The target is a muconolactone Delta-isomerase family protein from Actinomycetes.

Target sequence: MEFLVRLETQLPATMSPAERNALLERESAQGRELRRDGVIKAIWRLPGRLANVGIWTVDGAEALHSALASLPAWPWMTVTVTTLAAHPLMSDETQQSSPGARPPAEVPQKSACRILPGQSACCDSR

Starting nanobody, numbered sequentially along the chain: DVQLQASGGGSVQAGGSLRLSCVASQNIYSLAAMGWYRQVPGSQRERVALILSDSTRYAGSVEGRFTISRDNAKNSIYLQMNNLKPEDSAVYYCRALSARQYWGQGTQVTVSS

A model of the two together, with the target as the first chain:
């Protein structure tokens, strides 16, 4: 299942700059793991705030909750989730490109996120 | 807390096949991701295969030879390993992602020429 996830982090004003930086570094590391696992399919910063929006792919709502709870900043996050479904326009584009061909493949954006021997990251953060 | 029990390792001749199994202590639909990793002594663990929703991903060195699958009724994932090579010899670990990462006990795979 795919979910549109908007998340914003509000860190306490009493958190020191060193604590903030350490937390955000751990957050980024976990975000990269979620990208490598394919849980975060796409993600964008929301300019001007400590926030992002992304497409998350998991089996369902319970799995999504587990993935969100794995983020170190979880206690300070506000999360909005919208469930997504396949849109016929995406299927029409696939069908048009191969008349009489095999059934449509999955959604066309297979990120070439491949796990390679000795490589620590498959899909680099930009 | 998620417990993972990996099994199915053993010794096999090059070109042979093995199937690894991993049983989770809870419904695997509640887990964010599952997969197989391997490690040889003195090296870091490397990703072998991942399964997420209805998607699978493989390390380039095993693509076309290994297949990851799952059985939700048995809370299990599997790694079918075909055309095994001596360089596939390692300890194989099952991994699950939830609120934290969980690792099974390793299972040894030894491929002799």

All structures and effects described here come from computation, not from experiment.

Q: What does Ser30Gly do in the nanobody's CDR1?

A: Predicted affinity falls. Ser30 rests against the target's Glu62, and its backbone hydrogen-bonds to Ser66 on the same helix. The glycine variant cannot be placed reliably, perhaps because it loses the side-chain contact and loosens the loop.

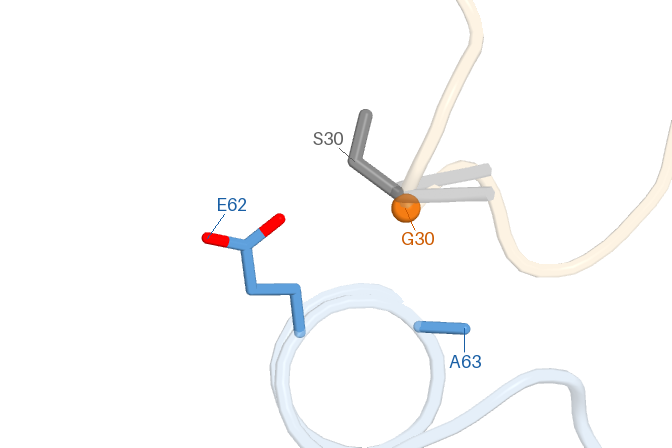
Ser30Gly near the target's Glu62 and Ala63, with old side chains gray, new ones orange and target residues blue. Only one of the repeated predictions is pictured each time, with dashes for its possible hydrogen bonds; a bond that most other predictions lack is treated as absent in the text.

Q: How do Leu31Asn in CDR1 and Leu52Ser in CDR2 fare together?

A: The pair comes out behind in the prediction. Leu31 only grazes the target's Asp59 and Ala63, while Leu52 covers its Gly38, Val39, Thr57 and Val58. A small serine may leave that patch exposed, but no clear binding arrangement emerges, and either mutation could be responsible.

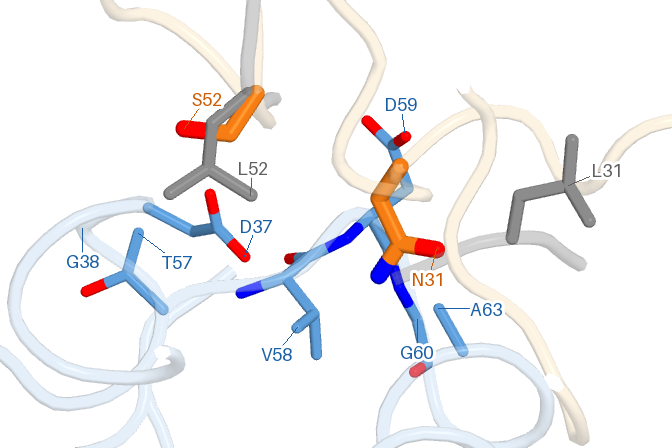
Leu52Ser and Leu31Asn, overlaid on the baseline pose near target residues Gly38, Val58, Asp59 and Ala63.

Q: What about Leu52Val, with Arg95Ser and Ala99Ser in CDR3?

A: Predicted binding is reduced, and the complex becomes uncertain. Valine has less reach than leucine, and Arg95Ser removes a salt bridge to the target's Asp37. Both are plausible costs, whereas Ala99 has little contact to lose.

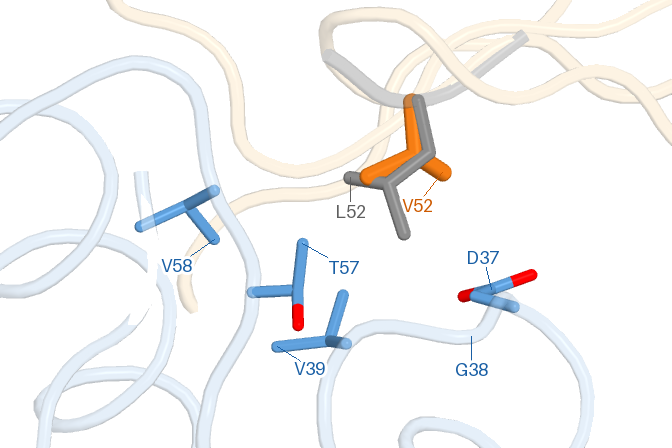
Leu52Val, overlaid on the baseline pose beside the target's Gly38, Val39, Thr57 and Val58.

Q: What happens with Tyr58Glu in CDR2?

A: Predicted affinity drops, with no dependable pose. The nanobody's Tyr58 makes no lasting contact with the target, so the contacts do not explain this result.

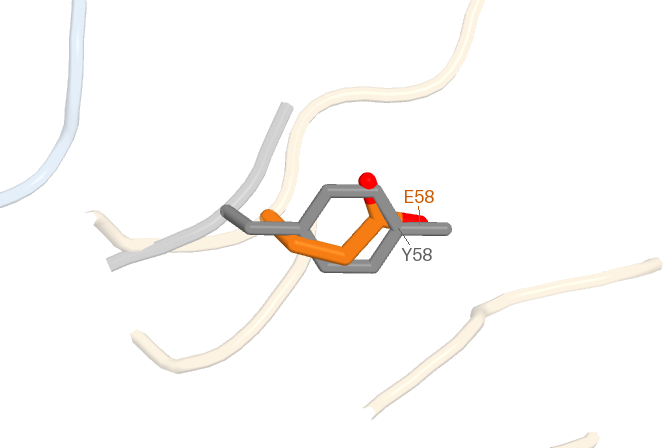
Tyr58Glu, overlaid on the baseline pose, with no target residue near enough to draw.

Q: How does Leu97Trp play out in CDR3?

A: It trails the baseline in the prediction. Leu97 brushes Gln30, Leu34 and Asp37 along a target helix. The variant finds no convincing position, so a bulky, rigid ring may suit this partly polar surface poorly.

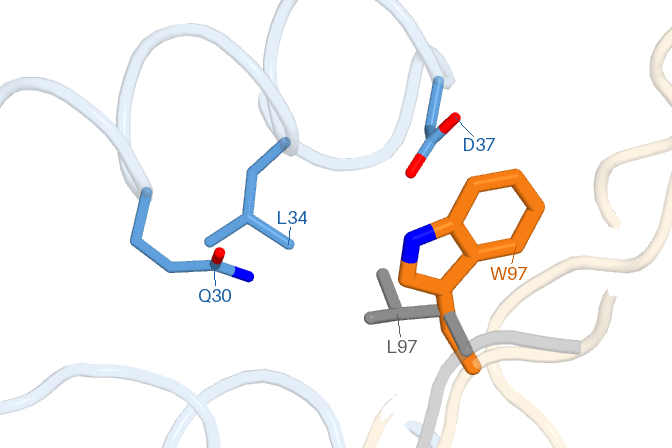
Leu97Trp, overlaid on the baseline pose by the target's Gln30, Leu34 and Asp37.

Q: And Leu31Gln on its own?

A: Predicted binding weakens, and the docking is unresolved. Since Leu31 hardly meets the target's Asp59 and Ala63, its nonpolar bulk may matter more for shaping CDR1 than for direct contact.

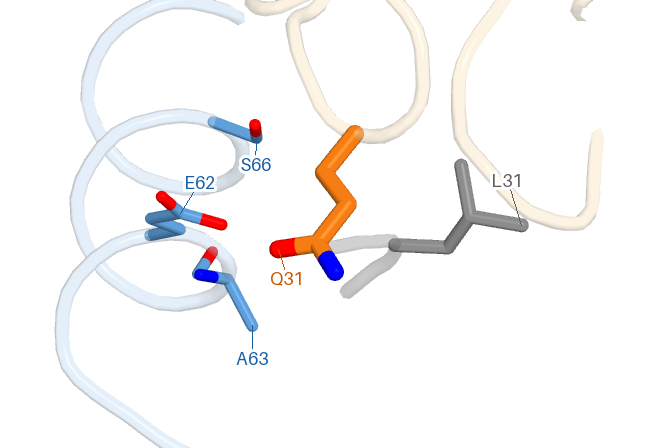
Leu31Gln near the target's Glu62, Ala63 and Ser66.

Q: What is the effect of Ile28Val, also in CDR1?

A: Predicted affinity falls. Ile28 only skims the target's Asp59, and that faint contact does not account for the uncertain placement that follows the loss of one methylene group.

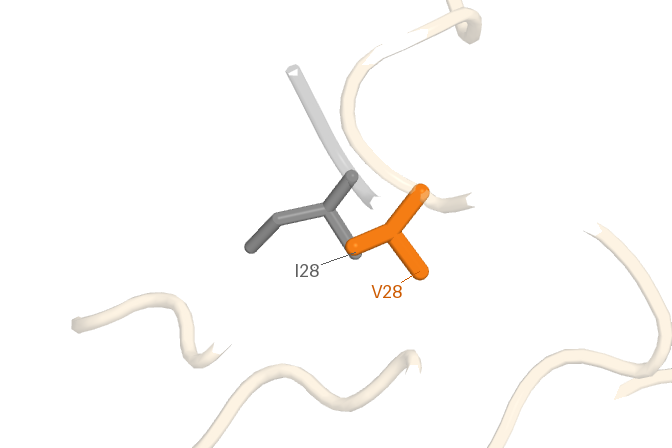
Ile28Val, with no target residue close enough to show.

Q: What comes of pairing Leu31Phe with Ser53Ala in CDR2?

A: Predicted binding is improved, and this becomes the baseline. Phe31 touches the target as lightly as leucine did. Ser53 hydrogen-bonded to the backbone of the target's Met1, whereas Ala53 sits against Val58 and bonds to Asp59 through its own backbone. Meanwhile, Leu52 loses contact with the target's Val39. A methyl group plausibly suits Val58, though the trial cannot separate the two mutations.

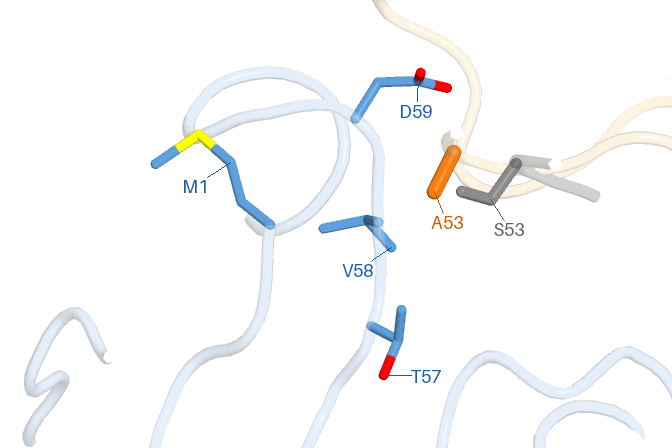
Ser53Ala beside the target's Met1, Thr57, Val58 and Asp59.

Q: How does CDR3 respond to Leu97Arg, Ala99Thr and Gln101Ile?

A: Predicted affinity rises, and all three are carried forward. Where leucine made glancing contacts, Arg97 lies along the target's Leu34 and forms salt bridges with Glu33 and Asp37. Its long chain and charged tip match this helix, making it the likeliest contributor, although it is not tested alone.

Thr99 leans on the target's Ser66 instead of Ala69, and Ile101 gives up a faint contact with Gln30. Elsewhere, Leu52 regains the target's Val39, Ser30 loses its backbone bond to Ser66, and Ala32 no longer presses on Ala67.

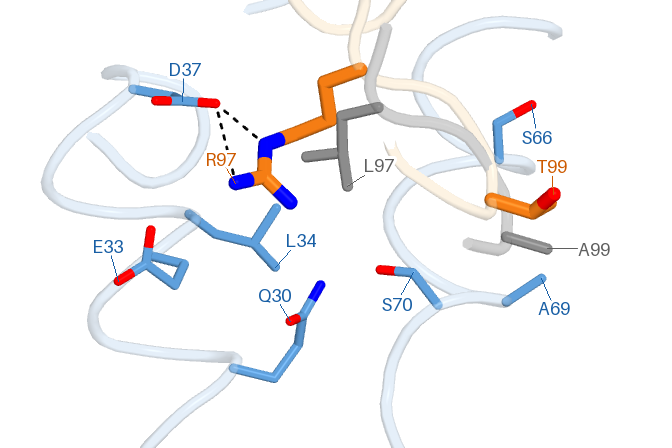
Leu97Arg and Ala99Thr among the target's Glu33, Leu34, Asp37, Ser66 and Ala69.

Q: What if Ser30Asp, Phe31Lys and Thr99Glu are combined?

A: Predicted binding is sharply reduced, and no trustworthy complex forms. Ser30 sits against the target's Glu62, so an aspartate there could be repelled. The other mutations put charges where Phe31 lay near the target's Ala63 and Thr99 met Ser66, and they may add to the cost.

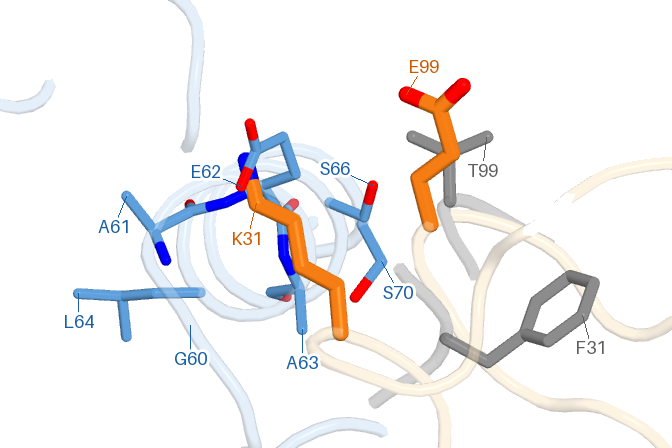
Thr99Glu and Phe31Lys, overlaid on the baseline pose near the target's Glu62, Ala63, Ser66 and Ser70.

Q: Where does Leu52His leave the design?

A: It comes out ahead in the prediction and is the new baseline. Leu52 lay against Gly38 and Val39 in a target loop. His52 keeps the Gly38 contact and adds a hydrogen bond to its backbone, suggesting that this spot rewards a side chain with both reach and a polar group. The nanobody's Ala33 also settles against Asp37, while Ala53 loses its backbone bond to Asp59.

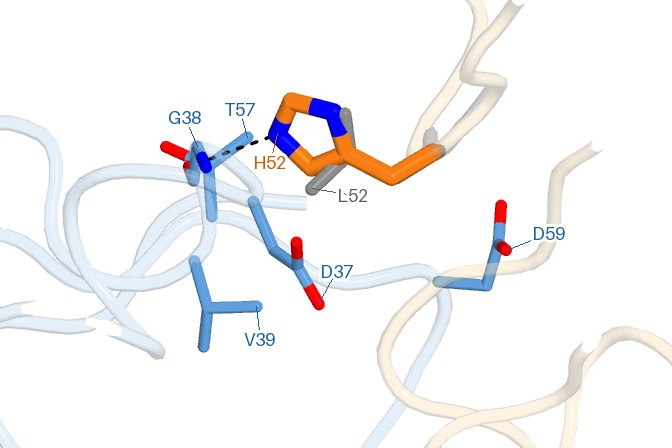
Leu52His next to the target's Asp37, Gly38 and Val39.

Q: How do Tyr29Met in CDR1 and Leu50Ile in CDR2 perform?

A: Predicted affinity falls steeply, leaving the binding mode unclear. Tyr29 rests on the target's Asp59, and Leu50 on its Asp37. Both replacements are nonpolar, so the missing aromatic ring or hydroxyl, or isoleucine's different branching, may be the problem.

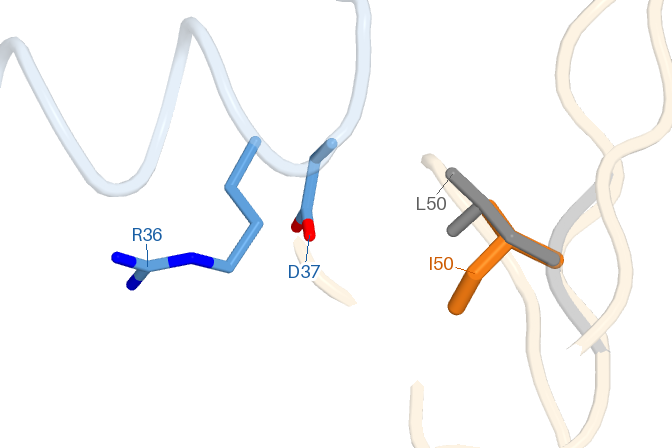
Leu50Ile, overlaid on the baseline pose by the target's Arg36 and Asp37.

Q: What follows from Ala32Ile in CDR1, Arg57Tyr in CDR2 and Arg97Asn?

A: The variant lands far behind in the prediction, without a credible pose. Asparagine cannot reproduce Arg97's salt bridges, and the nanobody's Arg57 had been hydrogen-bonding to the backbone of the target's Arg36. Ile32 also adds bulk near the target's Val39 and Ala67. Their separate effects are unknown.

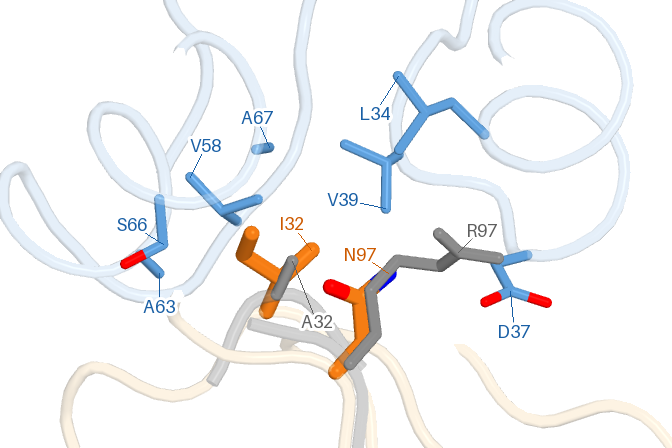
Arg97Asn and Ala32Ile, overlaid on the baseline pose near the target's Leu34, Asp37, Val39 and Ala67.

Q: What about Tyr29Asp, Leu50Met and Arg97Leu?

A: Predicted binding is greatly reduced. Leu97 still meets the target's Leu34 but cannot form the salt bridges to Glu33 and Asp37. Asp29 only grazes the target's Asp59, which shares its charge, while Met50 retains the Asp37 contact. The nanobody's Arg47 also ends up near the target's similarly charged Arg36. New hydrogen bonds from Ser30 and His52 apparently cannot offset the poorer charge match.

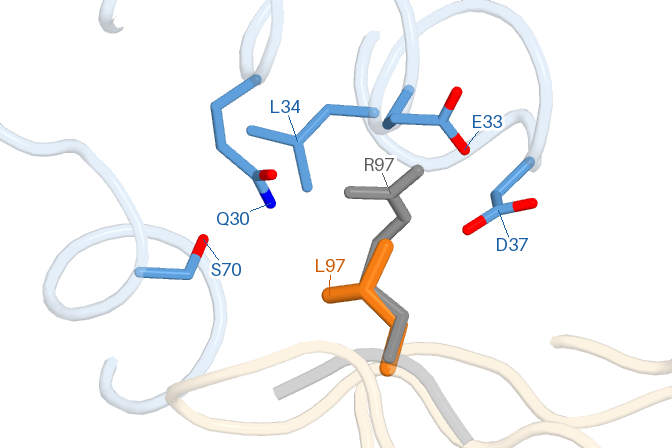
Arg97Leu, with the baseline overlaid on the new pose, near the target's Glu33, Leu34 and Asp37.

Q: What do Phe31Trp and Leu50Gly do together?

A: Predicted affinity plunges, and the nanobody has no well-defined position. Glycine removes the side chain that lay against the target's Asp37, and tryptophan may be too large where Phe31 skims Asp59 and Ala63. Either could explain the loss.

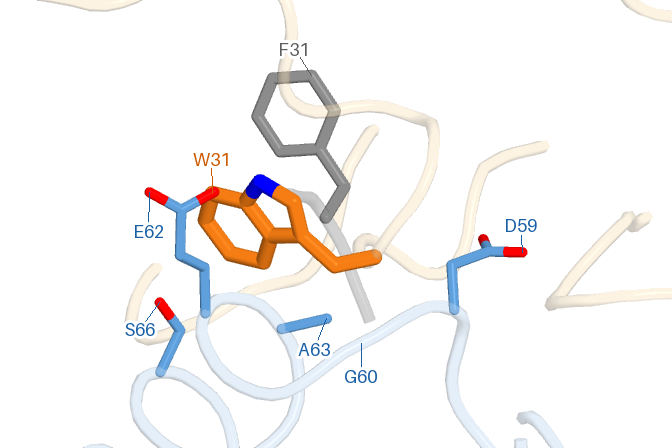
Phe31Trp, overlaid on the baseline pose near the target's Asp59, Glu62 and Ala63.

Q: How does Ala32Ile fare alongside Arg57Ser and Arg97His?

A: This set finishes well behind in the prediction. Ile32 does fit against the target's Leu34, Val39, Ser66 and Ala67, and His97 hydrogen-bonds to its Gln30 and Asp37. However, Arg97's salt bridges disappear, Ser57 loses the bond to the target's Arg36, and Tyr29 leaves Asp59. Even with Arg95 gaining a salt bridge to Glu33, the new contacts seem a poor trade.

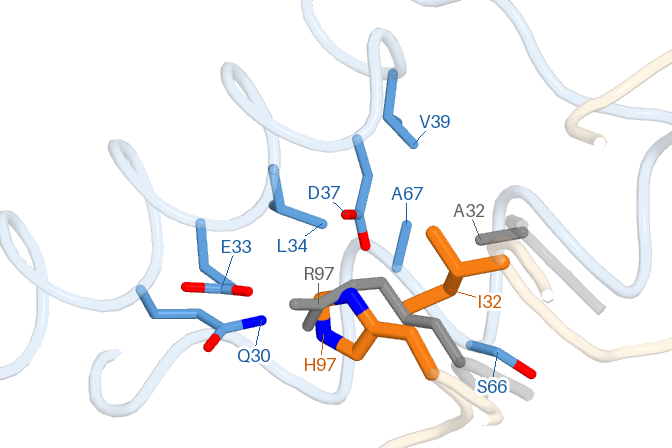
Arg97His and Ala32Ile among the target's Gln30, Glu33, Leu34, Asp37, Val39 and Ala67.

Q: What is the result of Ser30Thr with Arg97Lys?

A: Predicted binding is reduced. Thr30 keeps the contact with the target's Glu62, but Lys97 hydrogen-bonds to Ser70 instead of pairing with Glu33 and Asp37. Arg95 picks up Glu33, and His52 bonds to the backbone of Asp37. This suggests that arginine's broad, forked tip matters beyond its charge, though Thr30 may share the blame.

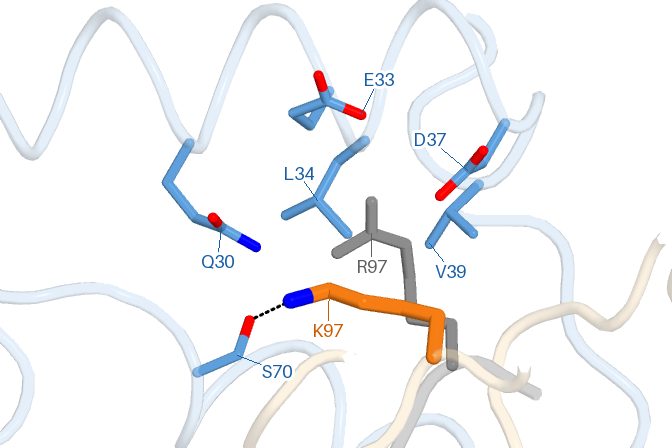
Arg97Lys with the target's Glu33, Leu34, Asp37 and Ser70.

The best design carries Leu31Phe, Leu52His, Ser53Ala, Leu97Arg, Ala99Thr and Gln101Ile. Its predicted binding is far better than the starting nanobody's, although the modelled interface is only moderately certain.

Final sequence: DVQLQASGGGSVQAGGSLRLSCVASQNIYSFAAMGWYRQVPGSQRERVALIHADSTRYAGSVEGRFTISRDNAKNSIYLQMNNLKPEDSAVYYCRARSTRIYWGQGTQVTVSS

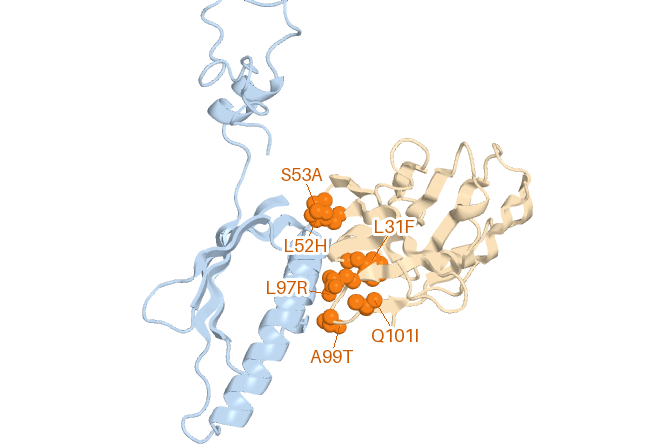
The final complex, with the target pale blue, the nanobody pale orange and the mutated side chains as orange spheres.

The predictions favor a binder that meets the target's acidic residues with arginines. Arg97 spans the target's Glu33 and Asp37, Arg47 and Arg95 also pair with Asp37, and Arg70 pairs with Asp59. Exposed target backbone offers hydrogen bonds, at Gly38 for His52 and at Arg36 for Arg47 and Arg57.

Around these, the predictions favor closely fitting side chains: Tyr29 on the target's Asp59, Leu50 on Asp37, a small Ser30 by Glu62, and Ala53 against Thr57 and Val58. Binder position 31 appears to prefer leucine or phenylalanine despite its light contact.

They argue against replacing Arg97, shrinking position 52, or placing acidic residues at 29 and 30 opposite the target's own, though this evidence comes from combined mutations. Even residues with little or no target contact, such as the nanobody's Ile28 and Tyr58, are not necessarily free to change.